Q: What surface of the target does this antibody Fv cover?

A: It covers a patch of helices and loops on the bacterial ATP-dependent Clp protease adapter protein ClpS, where aspartates and histidines lie among aromatic rings and valines.

Q: Here is the target sequence: MSEVASQKQSATRTRKKSKTGEPSLYKVILLNDDYTTFDFVVSVLTGIFGKSVPEAVTITADVHHKGSGICGVFTRDIAETKVDMVTQSSKKAGFPLRCTIEKA

And here is the starting design: VH: EVQLVQSGAEVKKPGSSVKVSCKASGYTFSNYNISWVRQAPGQGLEWMGVIIFKYGKTNYAQKFQGRVTITADESTSTAYMELSSLRSEDTAVYYCARVGSVGTGGLDYWGQGTLVTVSS VL: NFMLTQPHSVSESPGKTVTISCTRSSGNILAFMVQWYQQRPGSAPTTVIYEYDKRLSGVPDRFSGSIDSSSNSASLTISGLKTEDEADYYCQSHEFGKVDLVFGGGTKLTVL

Predicted starting complex, target first:
Amino acid sequence: MSEVASQKQSATRTRKKSKTGEPSLYKVILLNDDYTTFDFVVSVLTGIFGKSVPEAVTITADVHHKGSGICGVFTRDIAETKVDMVTQSSKKAGFPLRCTIEKA
Amino acid sequence: EVQLVQSGAEVKKPGSSVKVSCKASGYTFSNYNISWVRQAPGQGLEWMGVIIFKYGKTNYAQKFQGRVTITADESTSTAYMELSSLRSEDTAVYYCARVGSVGTGGLDYWGQGTLVTVSS
Amino acid sequence: NFMLTQPHSVSESPGKTVTISCTRSSGNILAFMVQWYQQRPGSAPTTVIYEYDKRLSGVPDRFSGSIDSSSNSASLTISGLKTEDEADYYCQSHEFGKVDLVFGGGTKLTVL
């Protein structure tokens, strides 16, 4: 199986199918919002995405300076779970931090 | 050139209120947040609060919660800080400063300061 | 709650180099960006360093910022000291998950 790519699926609830092919992989991308604090974004990257502190600081700087940053690459179900975890953590902390997924 | 110009010095009696203005120029006012910082004579810098234009929010230091109100008028590019129930220990120079990096809270440009003296 | 601890004062001769420390009492300093402000006597503060080590436009390159994660501290280094560098210097960071700013107690730099 090629190493990394994006998605998943079935019935009234989803998607789809067992098959022998490689699953598609998706990037999880944090978006800048000009309110969420630097340290909170670092904590999301270490706690949800398993980044080291220096690596998380680098990614966080990209988010603040470039408008977005890549948190990781996952199968679709995992990427959607990570997005939900970010959304829930941000809501609990009172921040508008969001992320998206896009096919790798 | 970014400038933050504050209103003039004020002398107030205990129990009254003061409202300091901070007029911004040289940039798009609503693109950058404004923090307020004070400095009592011979003392260090003390953060009071911030107005966050994009989300229509204000955040105040716990010490000033209930006494400070930070507002802004985008049409005049002016931020305001009002401190009520003044006491002698509120004698300080009050600064506005532009937040240059929201995620870090870094301040890039400062007003000239407004001395508020609280005495009977 | 955390504190930023700075030395109360430092002094050094013109042309020499001085380093002002800023130690964070809790939370990994790498996760909390540090700014440095200069305040000359009778003047408003001005920003010299933001995001640990970046100079604001117009700040001479003899001002530099650094981090020492082992001591959980940031430093401002001023080389080639000039008499106009005589000022109070404040570091600043923020509380975890809050927009609230916290300043260090300030360091008085004497150049003589």

How should I read the comparisons?

A: Every structure and outcome here is computed, and none comes from measurement. Each step is compared with the parent sequence, meaning the best design so far. Numbering is sequential along each chain, and binder residues are marked VH or VL.

Q: What happens with VL p.Phe32Asn in CDR-L1 plus VL p.Lys54Glu in CDR-L2?

A: The pair scores far below the parent sequence. VL Phe32 rests against target Asp39, and VL Lys54 hydrogen-bonds to target His65. The variant cannot be placed reliably, so its contacts are unknown. Losing the ring, reversing the charge or both could be responsible.

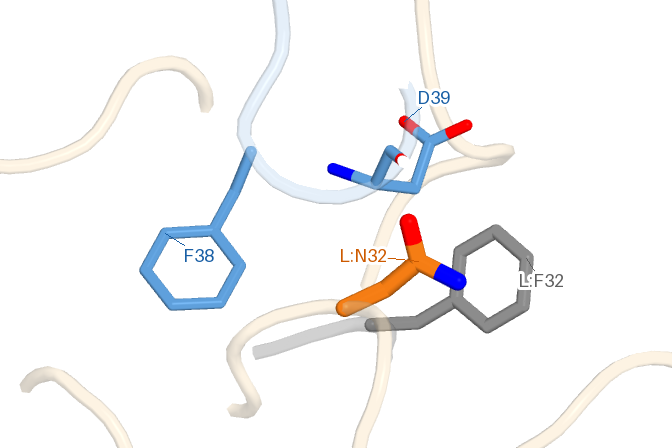
VL p.Phe32Asn is overlaid on the parent pose near target Phe38 and Asp39, with the old side chain gray, the new one orange and target residues blue. Throughout, dashed lines are the polar contacts of just the one model drawn; a bond that most other predictions lack is treated as absent in the text.

Q: What about VL p.Gly97His, in CDR-L3?

A: It is predicted to weaken binding greatly. The glycine backbone hydrogen-bonds to target Asp39, and no dependable pose emerges with histidine. Glycine fits tight spaces and unusual backbone angles, and this loop may need either property.

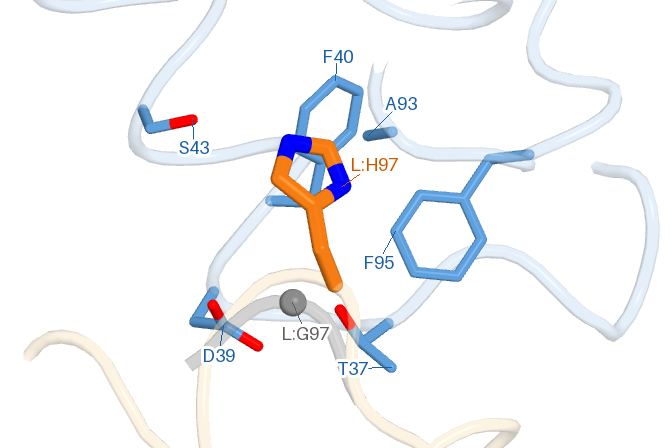
VL p.Gly97His is overlaid on the parent pose near target Thr37, Asp39 and Phe95.

Q: And VH p.Thr104Leu in CDR-H3, together with VL p.Gly97Val?

A: This step scores far below the parent sequence. VH Thr104 lies against target Phe38 and VL Gly97 bonds to target Asp39, but the variant's placement is uncertain. Replacing that glycine again is suspect, though this step cannot separate the swaps.

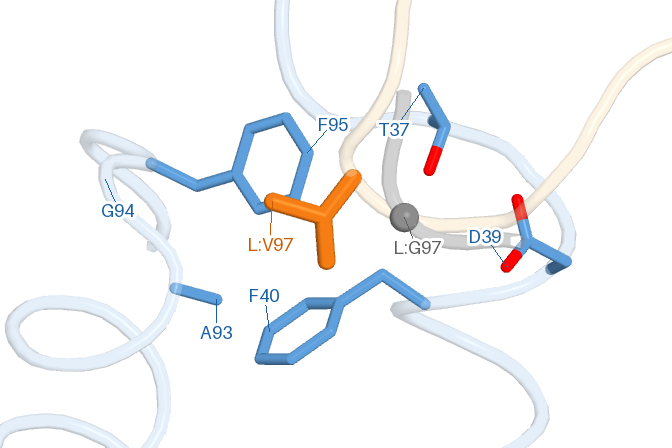
VL p.Gly97Val is superimposed on the parent pose beside target Thr37, Asp39 and Phe40.

Q: How do VH p.Tyr55Asp in CDR-H2 and VH p.Gly103Ser in CDR-H3 fare?

A: Together they are predicted to weaken binding sharply. VH Tyr55 covers target Asp33, Tyr35 and Pro96, while VH Gly103 shares a backbone hydrogen bond with target Phe38. The variant has no trustworthy pose. Aspartate may repel target Asp33, and serine may crowd the close backbone approach.

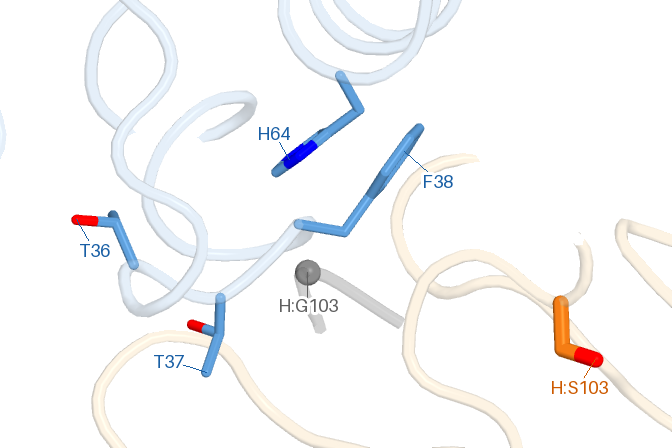
VH p.Gly103Ser is overlaid on the parent pose near target Thr37, Phe38 and His64.

Q: What does VL p.Phe96Ser do in CDR-L3?

A: It scores above the parent sequence and is carried forward. Phenylalanine leans on target Asp39 and Ser43, whereas serine hydrogen-bonds to Asp39. A small hydroxyl group plausibly suits that carboxylate better than a bulky nonpolar ring does.

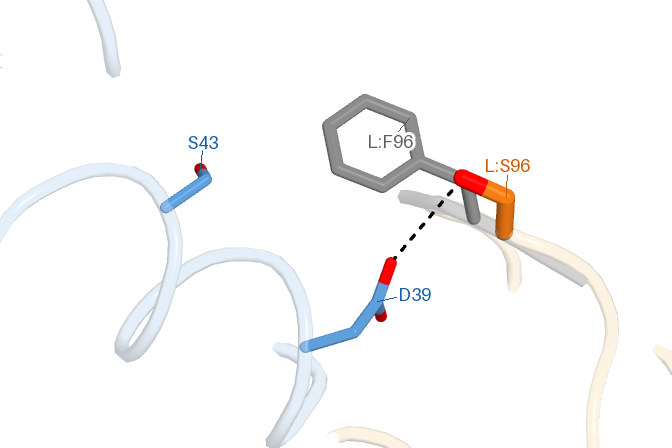
VL p.Phe96Ser is shown with target Asp39 and Ser43.

Q: And VL p.Ala31Tyr, in CDR-L1?

A: That swap is predicted to weaken binding. Tyrosine keeps alanine's backbone hydrogen bond with target Asp39 and its packing against Asp39 and Val42, and also reaches target Val53. However, the hydrogen bonds from VH Gly103 to target Phe38 and from VL Ser96 to target Asp39 disappear. The added bulk may shift the wider interface.

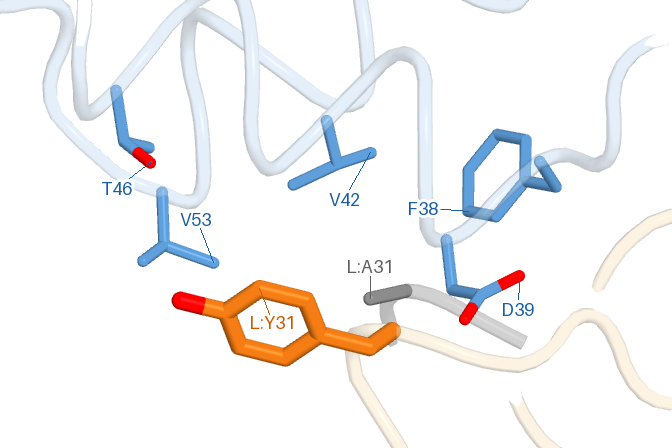
VL p.Ala31Tyr is shown with target Asp39, Val42 and Val53.

Q: What comes of VL p.Met33Pro in CDR-L1 with VL p.His94Gln in CDR-L3?

A: They are predicted to strengthen binding greatly, and both enter the parent sequence. Proline sits against target Phe38, as methionine does. Histidine contacts target Thr37 and Asp39, while glutamine only grazes Thr37, and VL Ser96 loses its bond to Asp39. These contacts do not explain the gain. Proline might steady its loop, but neither swap can be credited alone.

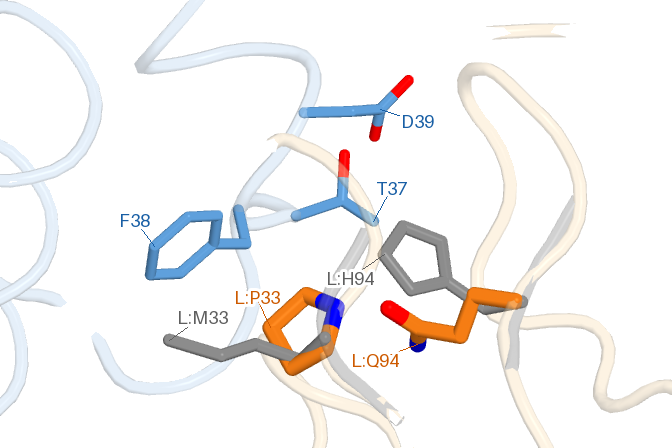
VL p.His94Gln and VL p.Met33Pro are shown with target Thr37, Phe38 and Asp39.

Q: How about VL p.Tyr52Asn, in CDR-L2?

A: It scores about level with the parent sequence and is not kept. Neither residue contacts the target consistently, which may explain the tolerance. Elsewhere, VH Tyr55 trades a hydrogen bond to the backbone of target Asp33 for packing against target Asp34.

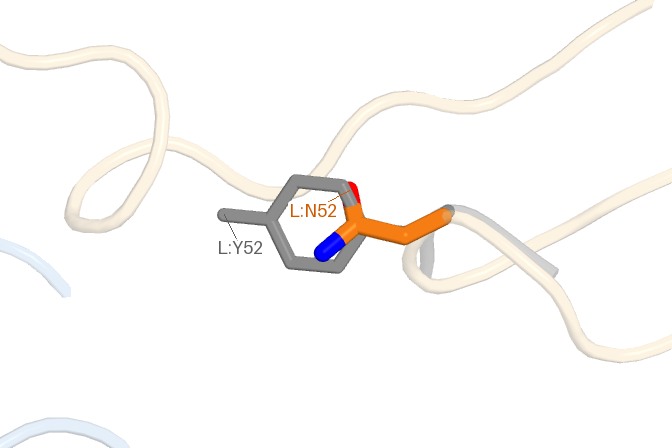
VL p.Tyr52Asn is shown with no target residue near enough to draw.

Q: What about VH p.Thr104Ser combined with VL p.Asn28Asp in CDR-L1?

A: The combination scores below the parent sequence. VH Thr104 nestles against target Phe38 and His64, but serine only brushes His64. VL residue 28 skims target Val53 either way, and VH Tyr55 loses its bond to the target Asp33 backbone. The missing methyl group may cost packing, although the new charge could also matter.

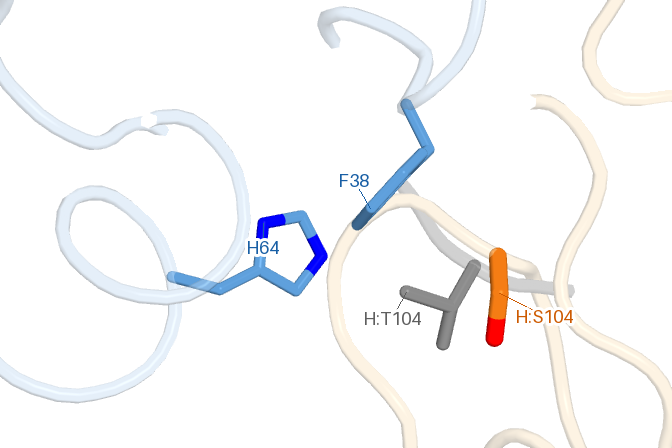
VH p.Thr104Ser is shown with target Phe38 and His64.

Q: And VH p.Ile52Met in CDR-H2 with VL p.Glu51Ser in CDR-L2?

A: Predicted binding weakens greatly. Methionine retains isoleucine's contact with target Tyr35, but VL Val99 loses its own contact with that ring. Serine gives up glutamate's hydrogen bond to target His65 and finds no lasting replacement, perhaps because it is too short. Either swap could contribute.

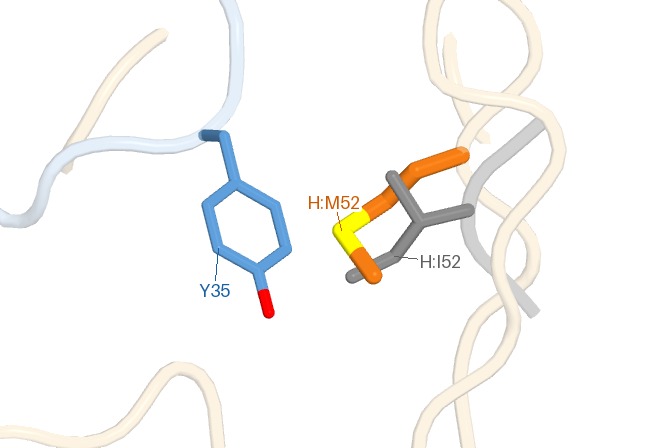
VH p.Ile52Met is shown with target Tyr35.

Q: What does VL p.Gly97Val do by itself?

A: It scores far below the parent sequence. Glycine's backbone bonds to target Asp39, while valine leaves the complex without a reliable pose. Histidine and valine both fare badly here, suggesting that the loop has little tolerance for a side chain.

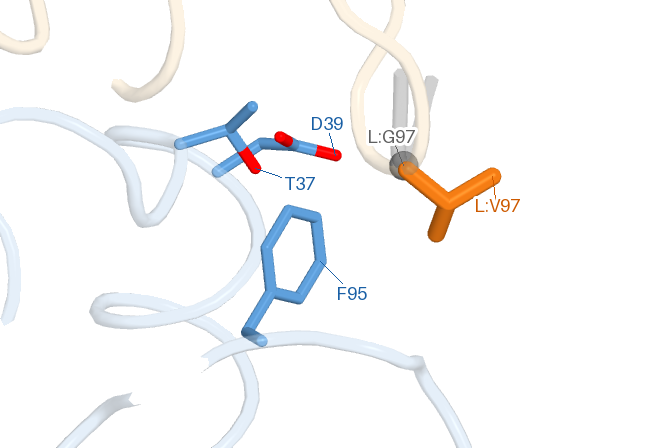
VL p.Gly97Val is overlaid on the parent pose near target Thr37, Asp39 and Phe95.

Q: How does VH p.Asn59Trp fare in CDR-H2?

A: It is predicted to weaken binding severely. Asparagine hardly reaches target Tyr35, whereas tryptophan packs against it and hydrogen-bonds to it. The contacts leave the decline unexplained, and show that more contact need not mean a better design.

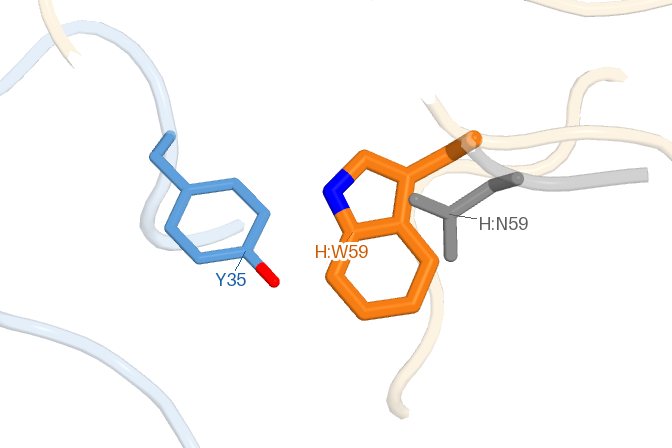
VH p.Asn59Trp is shown with target Tyr35.

Q: And VH p.Gly100Leu, in CDR-H3?

A: This swap is predicted to strengthen binding and joins the parent sequence. Neither residue makes a persistent target contact, but a salt bridge appears between VH Lys54 and target Asp34. Leucine may act indirectly, restricting its loop or adjusting neighbouring ones.

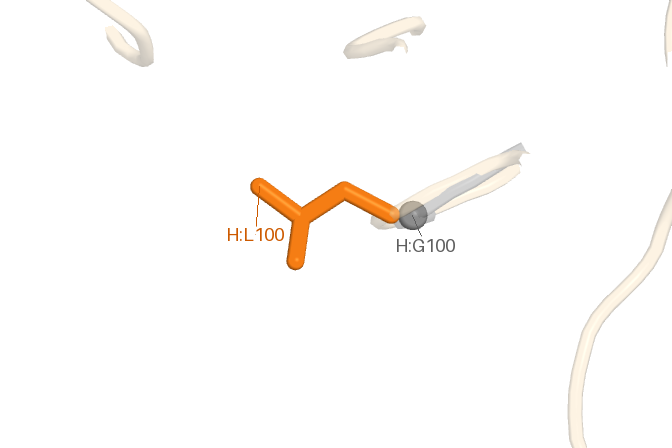
VH p.Gly100Leu is shown with no target residue within drawing distance.

Q: What about VH p.Thr104Leu alone?

A: Predicted binding is essentially unchanged, so threonine stays. Both side chains lie against target Phe38 and His64, suggesting that either offers enough nonpolar surface. This also points to VL p.Gly97Val as the likely problem in their earlier pairing, though the parent sequence differs.

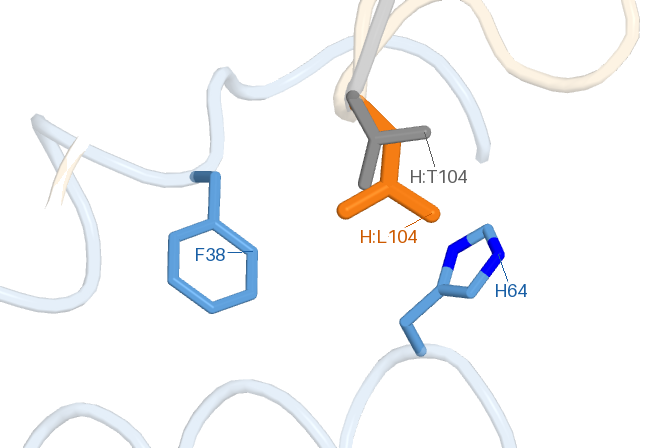
VH p.Thr104Leu is shown with target Phe38 and His64.

Q: What happens with VH p.Val102Phe, in CDR-H3?

A: It scores far below the parent sequence. Valine contacts target Tyr35. Phenylalanine keeps that contact and adds target Asp34, but VL Val99 no longer packs against Tyr35. The larger ring may disturb how both chains fit around this tyrosine.

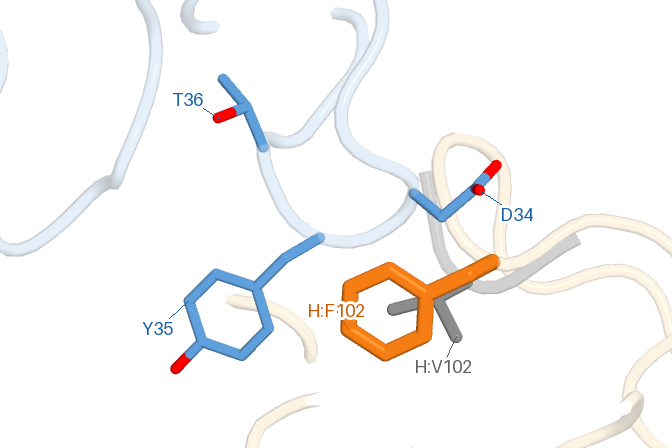
VH p.Val102Phe is shown with target Asp34, Tyr35 and Thr36.

Q: Which design ranks highest overall?

A: The one carrying VH p.Gly100Leu with VL p.Met33Pro, p.His94Gln and p.Phe96Ser. It scores far above the start, and its interface is predicted with confidence.

Its sequence is: VH: EVQLVQSGAEVKKPGSSVKVSCKASGYTFSNYNISWVRQAPGQGLEWMGVIIFKYGKTNYAQKFQGRVTITADESTSTAYMELSSLRSEDTAVYYCARVLSVGTGGLDYWGQGTLVTVSS VL: NFMLTQPHSVSESPGKTVTISCTRSSGNILAFPVQWYQQRPGSAPTTVIYEYDKRLSGVPDRFSGSIDSSSNSASLTISGLKTEDEADYYCQSQESGKVDLVFGGGTKLTVL

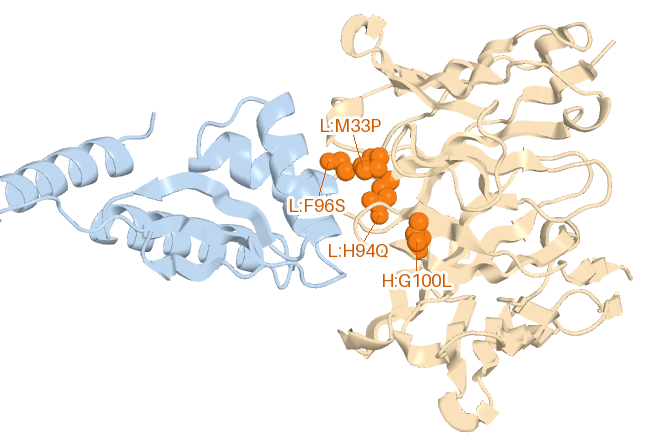
The whole final complex is shown with the target pale blue, the binder pale orange and side chains that differ from the start as orange spheres.

Q: So what does this target want from a binder?

A: The predictions favor a close backbone fit at target Phe38 and Asp39, with small residues supplying the hydrogen bonds: VH Gly103, VL Ala31 and, most clearly, VL Gly97. VL Phe32 and Pro33 pack alongside, and serine is preferred to phenylalanine at VL 96. At VH 104, threonine or leucine covers target Phe38 and His64.

Around target Tyr35, the favored arrangement uses compact nonpolar side chains at VH Ile52, VH Val102 and VL Val99, plus the ring of VH Tyr55. Long polar side chains complete it, with VH Lys54 meeting target Asp34 and VL Glu51 meeting target His64 and His65. The predictions also favor VH Leu100 and the pairing of VL Pro33 with VL Gln94, possibly for loop shape.

They argue against replacing VL Gly97 and against large aromatics at VL 31, VH 59 or VH 102, even where those rings touch more of the target.